# Engineering an antibody Fv against a SiaC family protein

An aspartate in a loop, just past the end of a helix, puts a negative charge beside a patch of largely hydrophobic side chains. This is the binding site on our target, a SiaC family regulatory phosphoprotein domain-containing protein from Bacteroidota. All structures and binding outcomes described here are computed predictions, not laboratory measurements.

Target sequence: MSPTKNTPEILLNPEGIIRIRGRSIHENVIVFFAPVEDWITQYIINPASVTCVDMNLEYCNSASAKVLIHVLQKITYVSLKNKKFIFNWYYEDGDDDILERGEYFAAILDVPFNFIKIS

Starting Fv: VH: EVQLQQSGTVLARPGASVKMSCEASGYNLDDSKMHWVKQRPGQGLEWIGAILPLVDLASYIQKFKGKAKLTAVTSTTSVYMELSSLTNEDSAVYYCTLRAGLERIEYWGQGTLVTVSA VL: EIVLTQSPVTLSVTPGDSVSLSCRASRDVLDRLHWFQQTSHESPRLLIKYATERVSGIPSRFSGSGSGTDFTLSINSVETEDFGMYFCQQHLEYPLTFGGGTKLEIK

In silico complex, binder last:
Amino acid sequence: MSPTKNTPEILLNPEGIIRIRGRSIHENVIVFFAPVEDWITQYIINPASVTCVDMNLEYCNSASAKVLIHVLQKITYVSLKNKKFIFNWYYEDGDDDILERGEYFAAILDVPFNFIKIS
Amino acid sequence: EVQLQQSGTVLARPGASVKMSCEASGYNLDDSKMHWVKQRPGQGLEWIGAILPLVDLASYIQKFKGKAKLTAVTSTTSVYMELSSLTNEDSAVYYCTLRAGLERIEYWGQGTLVTVSA
Amino acid sequence: EIVLTQSPVTLSVTPGDSVSLSCRASRDVLDRLHWFQQTSHESPRLLIKYATERVSGIPSRFSGSGSGTDFTLSINSVETEDFGMYFCQQHLEYPLTFGGGTKLEIK
Repeated sequence: MSPTKNTPEILLNPEGIIRIRGRSIHENVIVFFAPVEDWITQYIINPASVTCVDMNLEYCNSASAKVLIHVLQKITYVSLKNKKFIFNWYYEDGDDDILERGEYFAAILDVPFNFIKIS
Repeated sequence: EVQLQQSGTVLARPGASVKMSCEASGYNLDDSKMHWVKQRPGQGLEWIGAILPLVDLASYIQKFKGKAKLTAVTSTTSVYMELSSLTNEDSAVYYCTLRAGLERIEYWGQGTLVTVSA
Repeated sequence: EIVLTQSPVTLSVTPGDSVSLSCRASRDVLDRLHWFQQTSHESPRLLIKYATERVSGIPSRFSGSGSGTDFTLSINSVETEDFGMYFCQQHLEYPLTFGGGTKLEIK
């Protein structure tokens, strides 16, 4: 999915590469993410050996945060099939708000994140 | 301070179902995933699964799919586990656990003893 | 799933002795290894989180070390209340898994 000014770019690769980049401030976040949710639901039935999720968000409103947590929680199910997941959270140096958002997601999901500083 | 209070001991017959509870105090369950762990007498600890109340999603190890069902009530501080089609192998102590706060401290309930006998 | 192997299965010691308990993971778990104590018929109590971080209120005689696949819980000068079971747990991947435990008992 290509980004818009209010929606992130989303790459969904069945070989285990998932990328979410940009801003998520869409008013109808449930509608925007519905195809992503459907794809994830099918993907986790027979996932790749390693599922790597790269998250590089400039901003993420509260509604988008809940939907993203729902998506990420489903991805964790791959480990119950003896597959691996890796959550990479990118943040700009000095952007404490984005870093804190990622730390919040990791705490809620109760799984490790790799926090990757850029620039 | 976080405390997890579990429901009392259950005596059940084979084939019955049991529903047990785990109530958190001093913490908002929407901010944590609640895990459930089984311990049979004289045996180690076995993870059953977890529920994330914020998004109402539960997951289970394959062995417990269809055996255990985790639910949460959105207006309370409680999570429930129902065990169905009970057998003697379900006789165990069942714990709820969660990690809370910035320190990521793992808290455990006191356990619910389930005894299944004919 | 990640298998955790604890050794020894049993440690028989006299109060005042110092001991080390081993936990080995079948795969790299980074620092996502936690240690619990379980005394007589009670729920497990967290002692050490993230391999080395002692939980507030846990006596300083308890310490953890290691990373990756090899982890150690050390107890300097065992006290009578320390006797019981000790479990390691990995929290890197689901399913969460536990070691088989080490029983610390009085000689």

Residues are numbered sequentially along each chain, not by an antibody convention. Heavy-chain and light-chain residues belong to the binder.

At the start, the aspartate, target D110, forms salt bridges with heavy-chain R99 and R104 and hydrogen bonds with heavy-chain H35 and light-chain H91. CDR-H2 lies along the target helix bearing I69, H70, Q73 and Y77, while CDR-L3 meets target S79, L80 and P112. Each trial modifies the working design, the best found so far, and is judged against it.

## CDR-H1 and the neighboring loops

In trial 1, heavy-chain D31S, when placed in the working design, leaves predicted binding about where it was. The aspartate rests against target I108, whereas serine only grazes A107 and I108, so this contact seems to contribute little. The replacement is not kept.

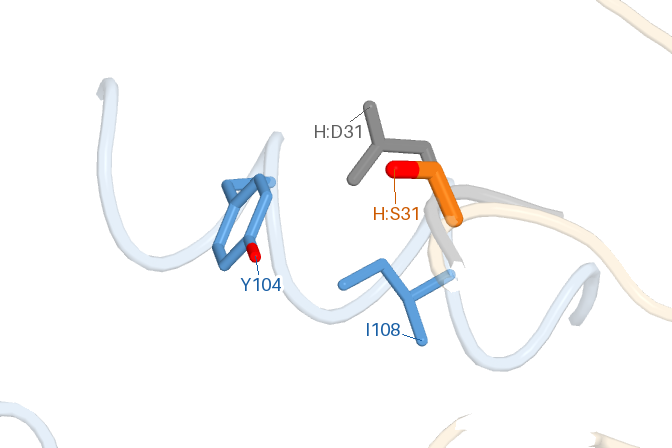
Heavy-chain D31S near target Y104 and I108, with the old side chain gray, the new one orange and target residues blue. Dashes in these pictures mark polar contacts in a single prediction; the discussion ignores those that don't recur across predictions.

Trial 2 combines heavy-chain L52R with light-chain L92F and Y94N, which greatly weakens predicted binding. Beforehand, heavy-chain L52 contacts target Q73 and I108, and light-chain L92 contacts target P112. Light-chain Y94 lies against target T76, L80 and V111 and hydrogen bonds to S79 and D110. The variant cannot be placed reliably on the target. Disrupted nonpolar packing is a plausible cause, but no single replacement can be blamed.

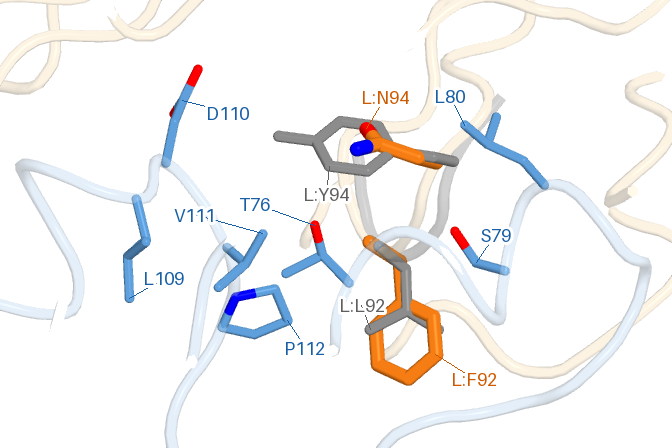
Light-chain Y94N and L92F, overlaid on the earlier pose, near target L80, D110, V111 and P112.

In trial 3, swapping in heavy-chain D31V, S32N and R99H is expected to leave a much weaker binder. The original D31 and S32 border target I108, and R99 pairs with target D110. Histidine is shorter than arginine and mostly neutral, but with simultaneous changes and no dependable structure, the cause stays open.

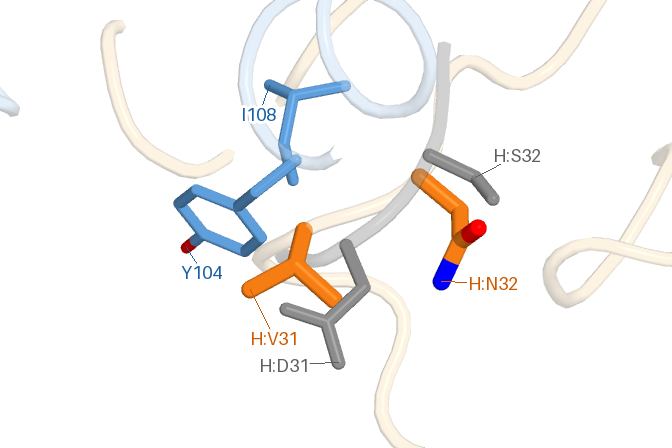
Heavy-chain D31V and S32N, overlaid on the earlier pose, near target Y104 and I108.

After heavy-chain K33M, in trial 4, the predicted affinity is far lower. The lysine donates hydrogen bonds to target Q73 and the backbone of L109. Methionine has similar reach but cannot donate them, and no convincing complex emerges. The charged amino group therefore appears to matter.

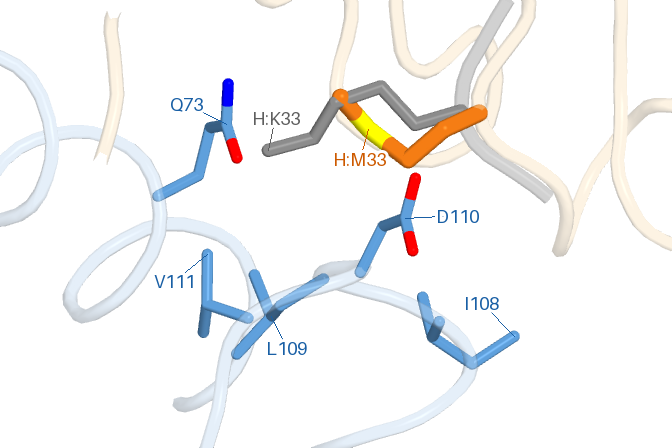
Heavy-chain K33M, overlaid on the earlier pose, near target Q73, L109 and D110.

## The target helix and the aspartate beside it

Heavy-chain S59Y, in trial 5, is likely a setback. This CDR-H2 serine touches target Y77. Tyrosine also reaches target Q73 and L80, but light-chain P95 loses its own contact with L80. The ring may be making its new contacts at a neighbor's expense.

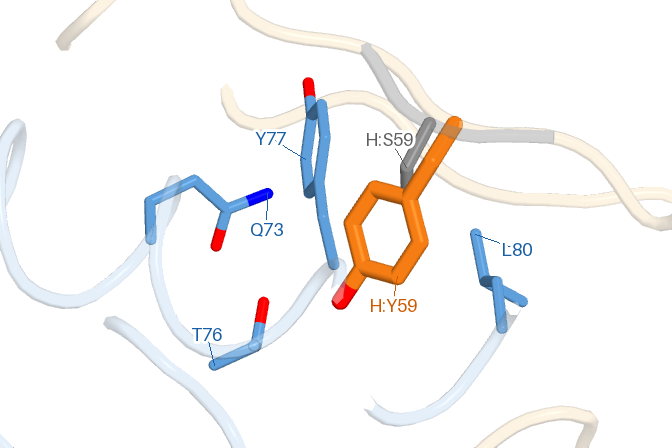
Heavy-chain S59Y near target Q73, Y77 and L80.

In trial 6, the heavy-chain L54R variant's computed affinity decreases sharply. Leucine makes a hydrophobic contact with target I69, while the arginine variant has no well-defined binding mode. A long, charged side chain probably suits this nonpolar spot poorly.

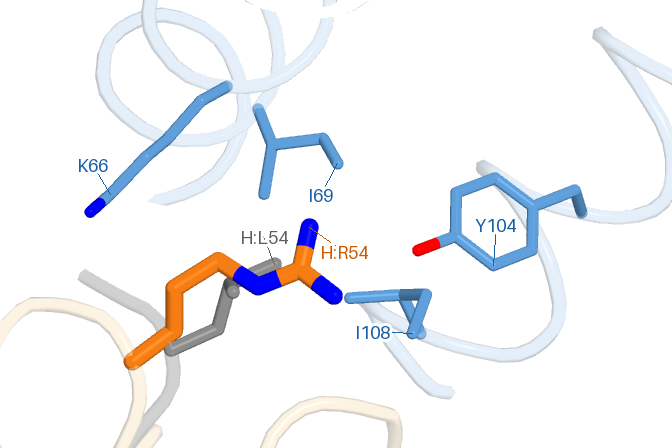
Heavy-chain L54R, overlaid on the earlier pose, near target K66, I69, Y104 and I108.

In trial 7, placing heavy-chain R99K in the working design leaves modelled binding essentially where it was. This CDR-H3 position loses its salt bridge and now only brushes target D110, while light-chain E93 gains a salt bridge with target K84. The new pair may compensate, or the remaining partners of D110 may suffice. Arginine is retained.

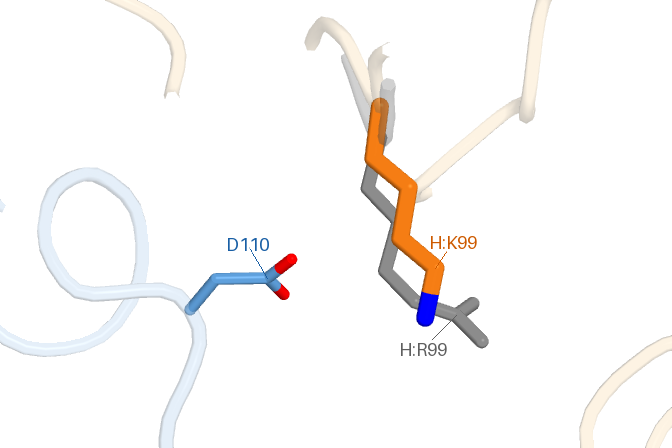
Heavy-chain R99K beside target D110.

Heavy-chain V55H, in trial 8, greatly weakens predicted binding. Valine sits against target H70, and with histidine in its place the complex becomes uncertain. The larger, more polar ring may not fit against the helix.

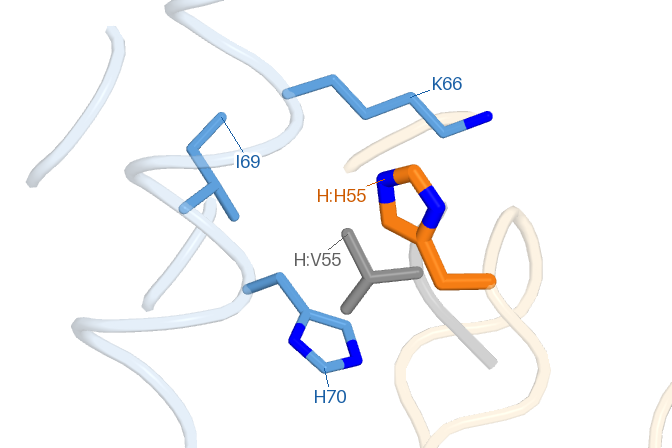
Heavy-chain V55H, overlaid on the earlier pose, near target K66, I69 and H70.

In trial 9, swapping in heavy-chain D31N, K33R and L57F is predicted to give a far weaker binder. The changes involve the contact with target I108, the lysine's hydrogen bonds, and a leucine nestled among target H70, Q73 and K74. The new contacts cannot be trusted. Trial 4 makes loss of the lysine a suspect, although its share is not isolated.

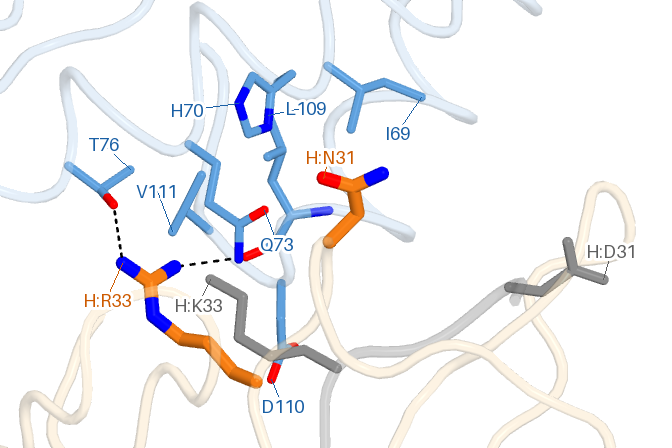
Heavy-chain K33R and D31N with target Q73, L109 and D110.

After heavy-chain S59K, in trial 10, the modelled affinity is much lower. Serine fits beside target Y77, whereas the lysine variant finds no settled position. Since tyrosine also does harm here, space may be limited. The starting Fv remains the working design.

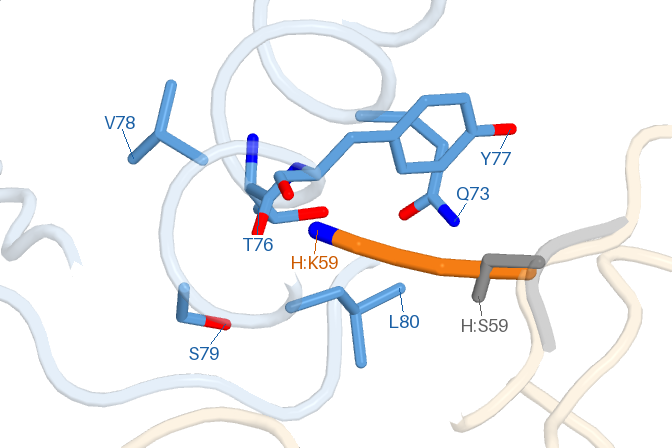
Heavy-chain S59K, overlaid on the earlier pose, near target Q73, Y77 and L80.

## CDR-H3 and CDR-L3 around the target loop

Heavy-chain R104F, in trial 11, is likely an improvement. The salt bridge to target D110 disappears, and phenylalanine makes no lasting contact with the target. Light-chain Y94 gains a hydrogen bond to target D110 but leaves L80, and heavy-chain D31 loosens from target I108. The benefit may be indirect, as these contacts do not clearly explain it. This variant becomes the working design.

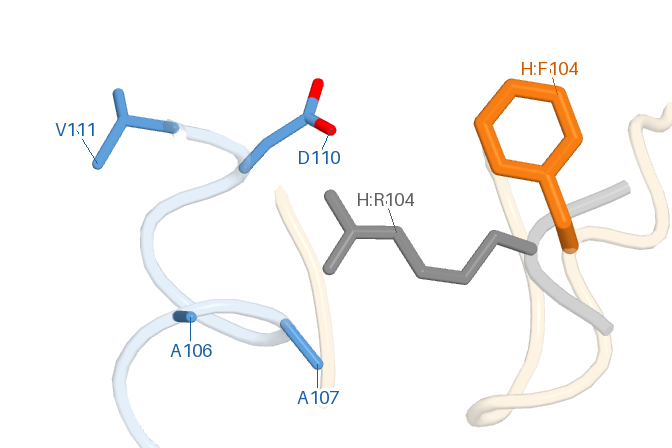
Heavy-chain R104F near target A107, D110 and V111.

In trial 12, the light-chain Y94L variant's predicted affinity decreases. Leucine keeps the hydrogen bond from its backbone to target S79 and touches L80, but gives up tyrosine's hydrogen bonds to target D110 and its contact with V111. With heavy-chain R104 already gone, the aspartate may be left short of partners. Tyrosine stays.

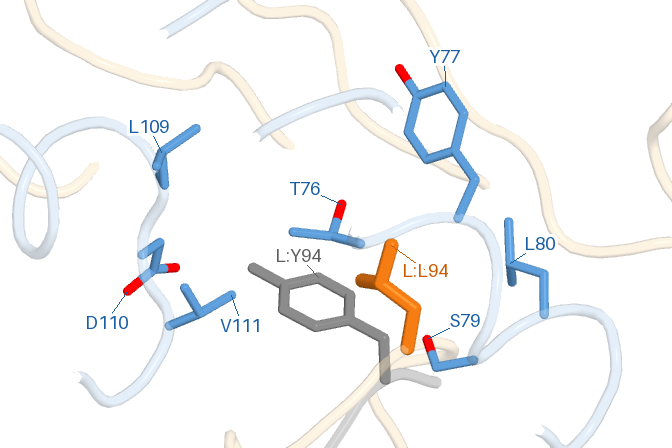
Light-chain Y94L near target S79, L80, D110 and V111.

In trial 13, heavy-chain G101L, when placed in the working design, shifts predicted binding very unfavorably. The glycine has no persistent target contact, and the variant yields no reliable complex, so contacts offer no explanation. In this sequence, CDR-H3 may need glycine's flexibility or small size.

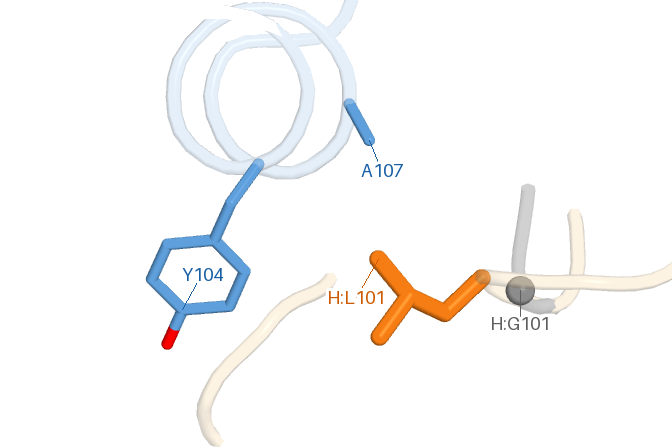
Heavy-chain G101L, overlaid on the earlier pose, near target Y104 and A107.

Trial 14 joins heavy-chain D31E and K33S with light-chain Y94F, which severely weakens computed binding. Heavy-chain D31 only skims target Y104 and I108, but the other replacements remove the amino group serving target Q73 and L109 and the hydroxyl near D110. No trustworthy arrangement results. Lost hydrogen bonds are a reasonable explanation, though the effects cannot be separated.

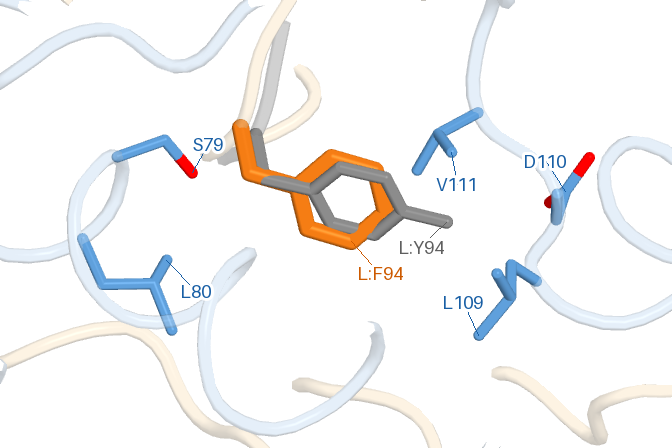
Light-chain Y94F, overlaid on the earlier pose, near target S79, D110 and V111.

In trial 15, swapping in heavy-chain S32A and F104R with light-chain Y94L is expected to leave a stronger binder. The alanine gives up serine's faint contact with target I108. The restored arginine pairs with target D110, lies against A107 and hydrogen bonds to the A107 backbone. The leucine contacts target Y77 and L80 and keeps the backbone bond to S79.

Elsewhere, heavy-chain D31 and light-chain L92 and E93 gain contacts with target I108, P112 and S79, respectively, while heavy-chain H35 and A58 lose their hydrogen bonds to the target. Leucine may be acceptable now because arginine again serves D110, although the alanine could also contribute. All three replacements are carried forward.

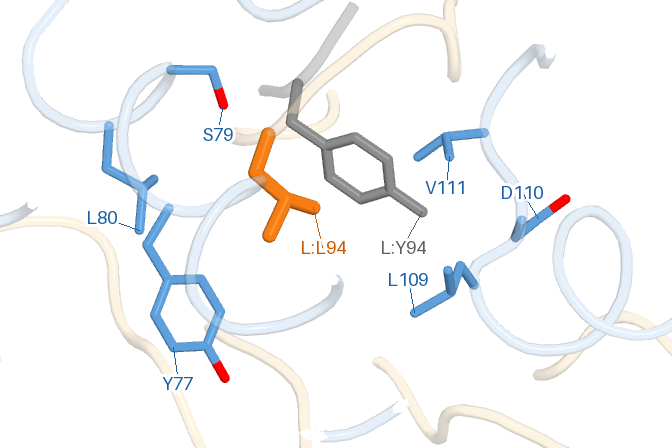
Light-chain Y94L near target Y77, S79, L80 and D110.

After heavy-chain G101L, in trial 16, the predicted affinity is higher. Where glycine offered no stable contact, leucine lies against target I108 and D110, and neighboring heavy-chain L102 now reaches target Y104. Heavy-chain D31 and L52 release target I108, and heavy-chain R104 loses its bond to target A107. The same replacement is very harmful in trial 13, so the changes of trial 15 presumably let the loop accommodate it. It is kept.

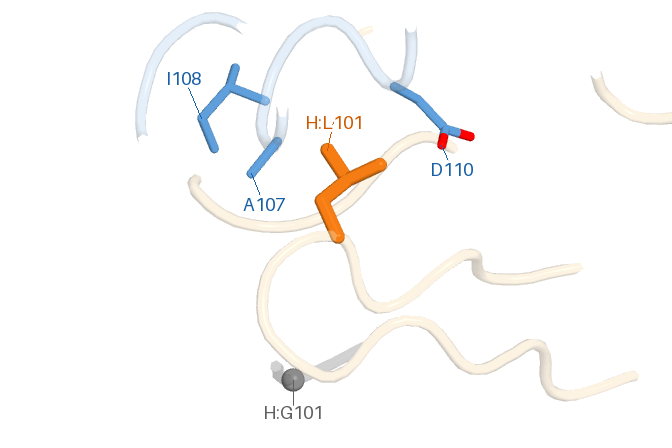
Heavy-chain G101L near target A107, I108 and D110, with the previous binder overlaid on the new pose.

## The interface as a whole

The best design is that of trial 16, which differs from the start by heavy-chain S32A and G101L and light-chain Y94L. Its predicted binding is far better than that of the starting Fv, and its interface is modelled with confidence.

Final Fv: VH: EVQLQQSGTVLARPGASVKMSCEASGYNLDDAKMHWVKQRPGQGLEWIGAILPLVDLASYIQKFKGKAKLTAVTSTTSVYMELSSLTNEDSAVYYCTLRALLERIEYWGQGTLVTVSA VL: EIVLTQSPVTLSVTPGDSVSLSCRASRDVLDRLHWFQQTSHESPRLLIKYATERVSGIPSRFSGSGSGTDFTLSINSVETEDFGMYFCQQHLELPLTFGGGTKLEIK

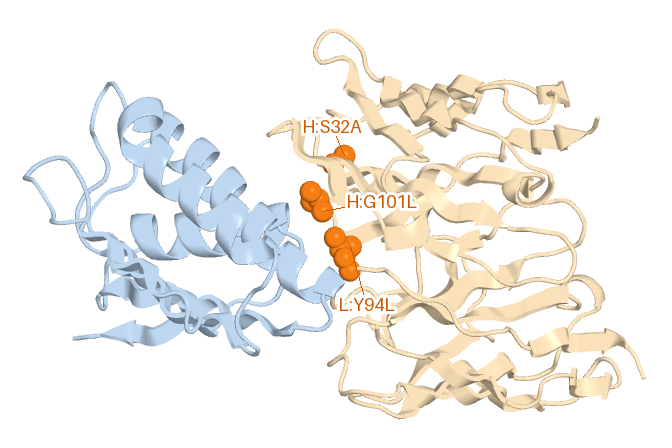
The final complex, with the target pale blue, the binder pale orange and side chains that differ from the start as orange spheres.

The predictions favor positive charge around target D110, supplied in the final design by heavy-chain R99 and light-chain R32, though no particular salt bridge is shown to be indispensable. They also favor lysine at heavy-chain 33, donating a hydrogen bond to the backbone of target L109.

Around this polar center, they favor aliphatic side chains. Heavy-chain L52, L54, V55 and L57 cover the target helix from I69 to K74, with the small heavy-chain S59 beside target Y77. Light-chain L94 and P95 join heavy-chain W47 around target L80, light-chain L30 and L92 meet target P112, and heavy-chain L101 and L102 cover target I108 and Y104.

The predictions argue against removing the amino group at heavy-chain 33, placing arginine at 54 or histidine at 55, and enlarging 59. The leucines at light-chain 94 and heavy-chain 101 are favored only in the designs that also carry heavy-chain A32 and R104, so they are best adopted together with those residues.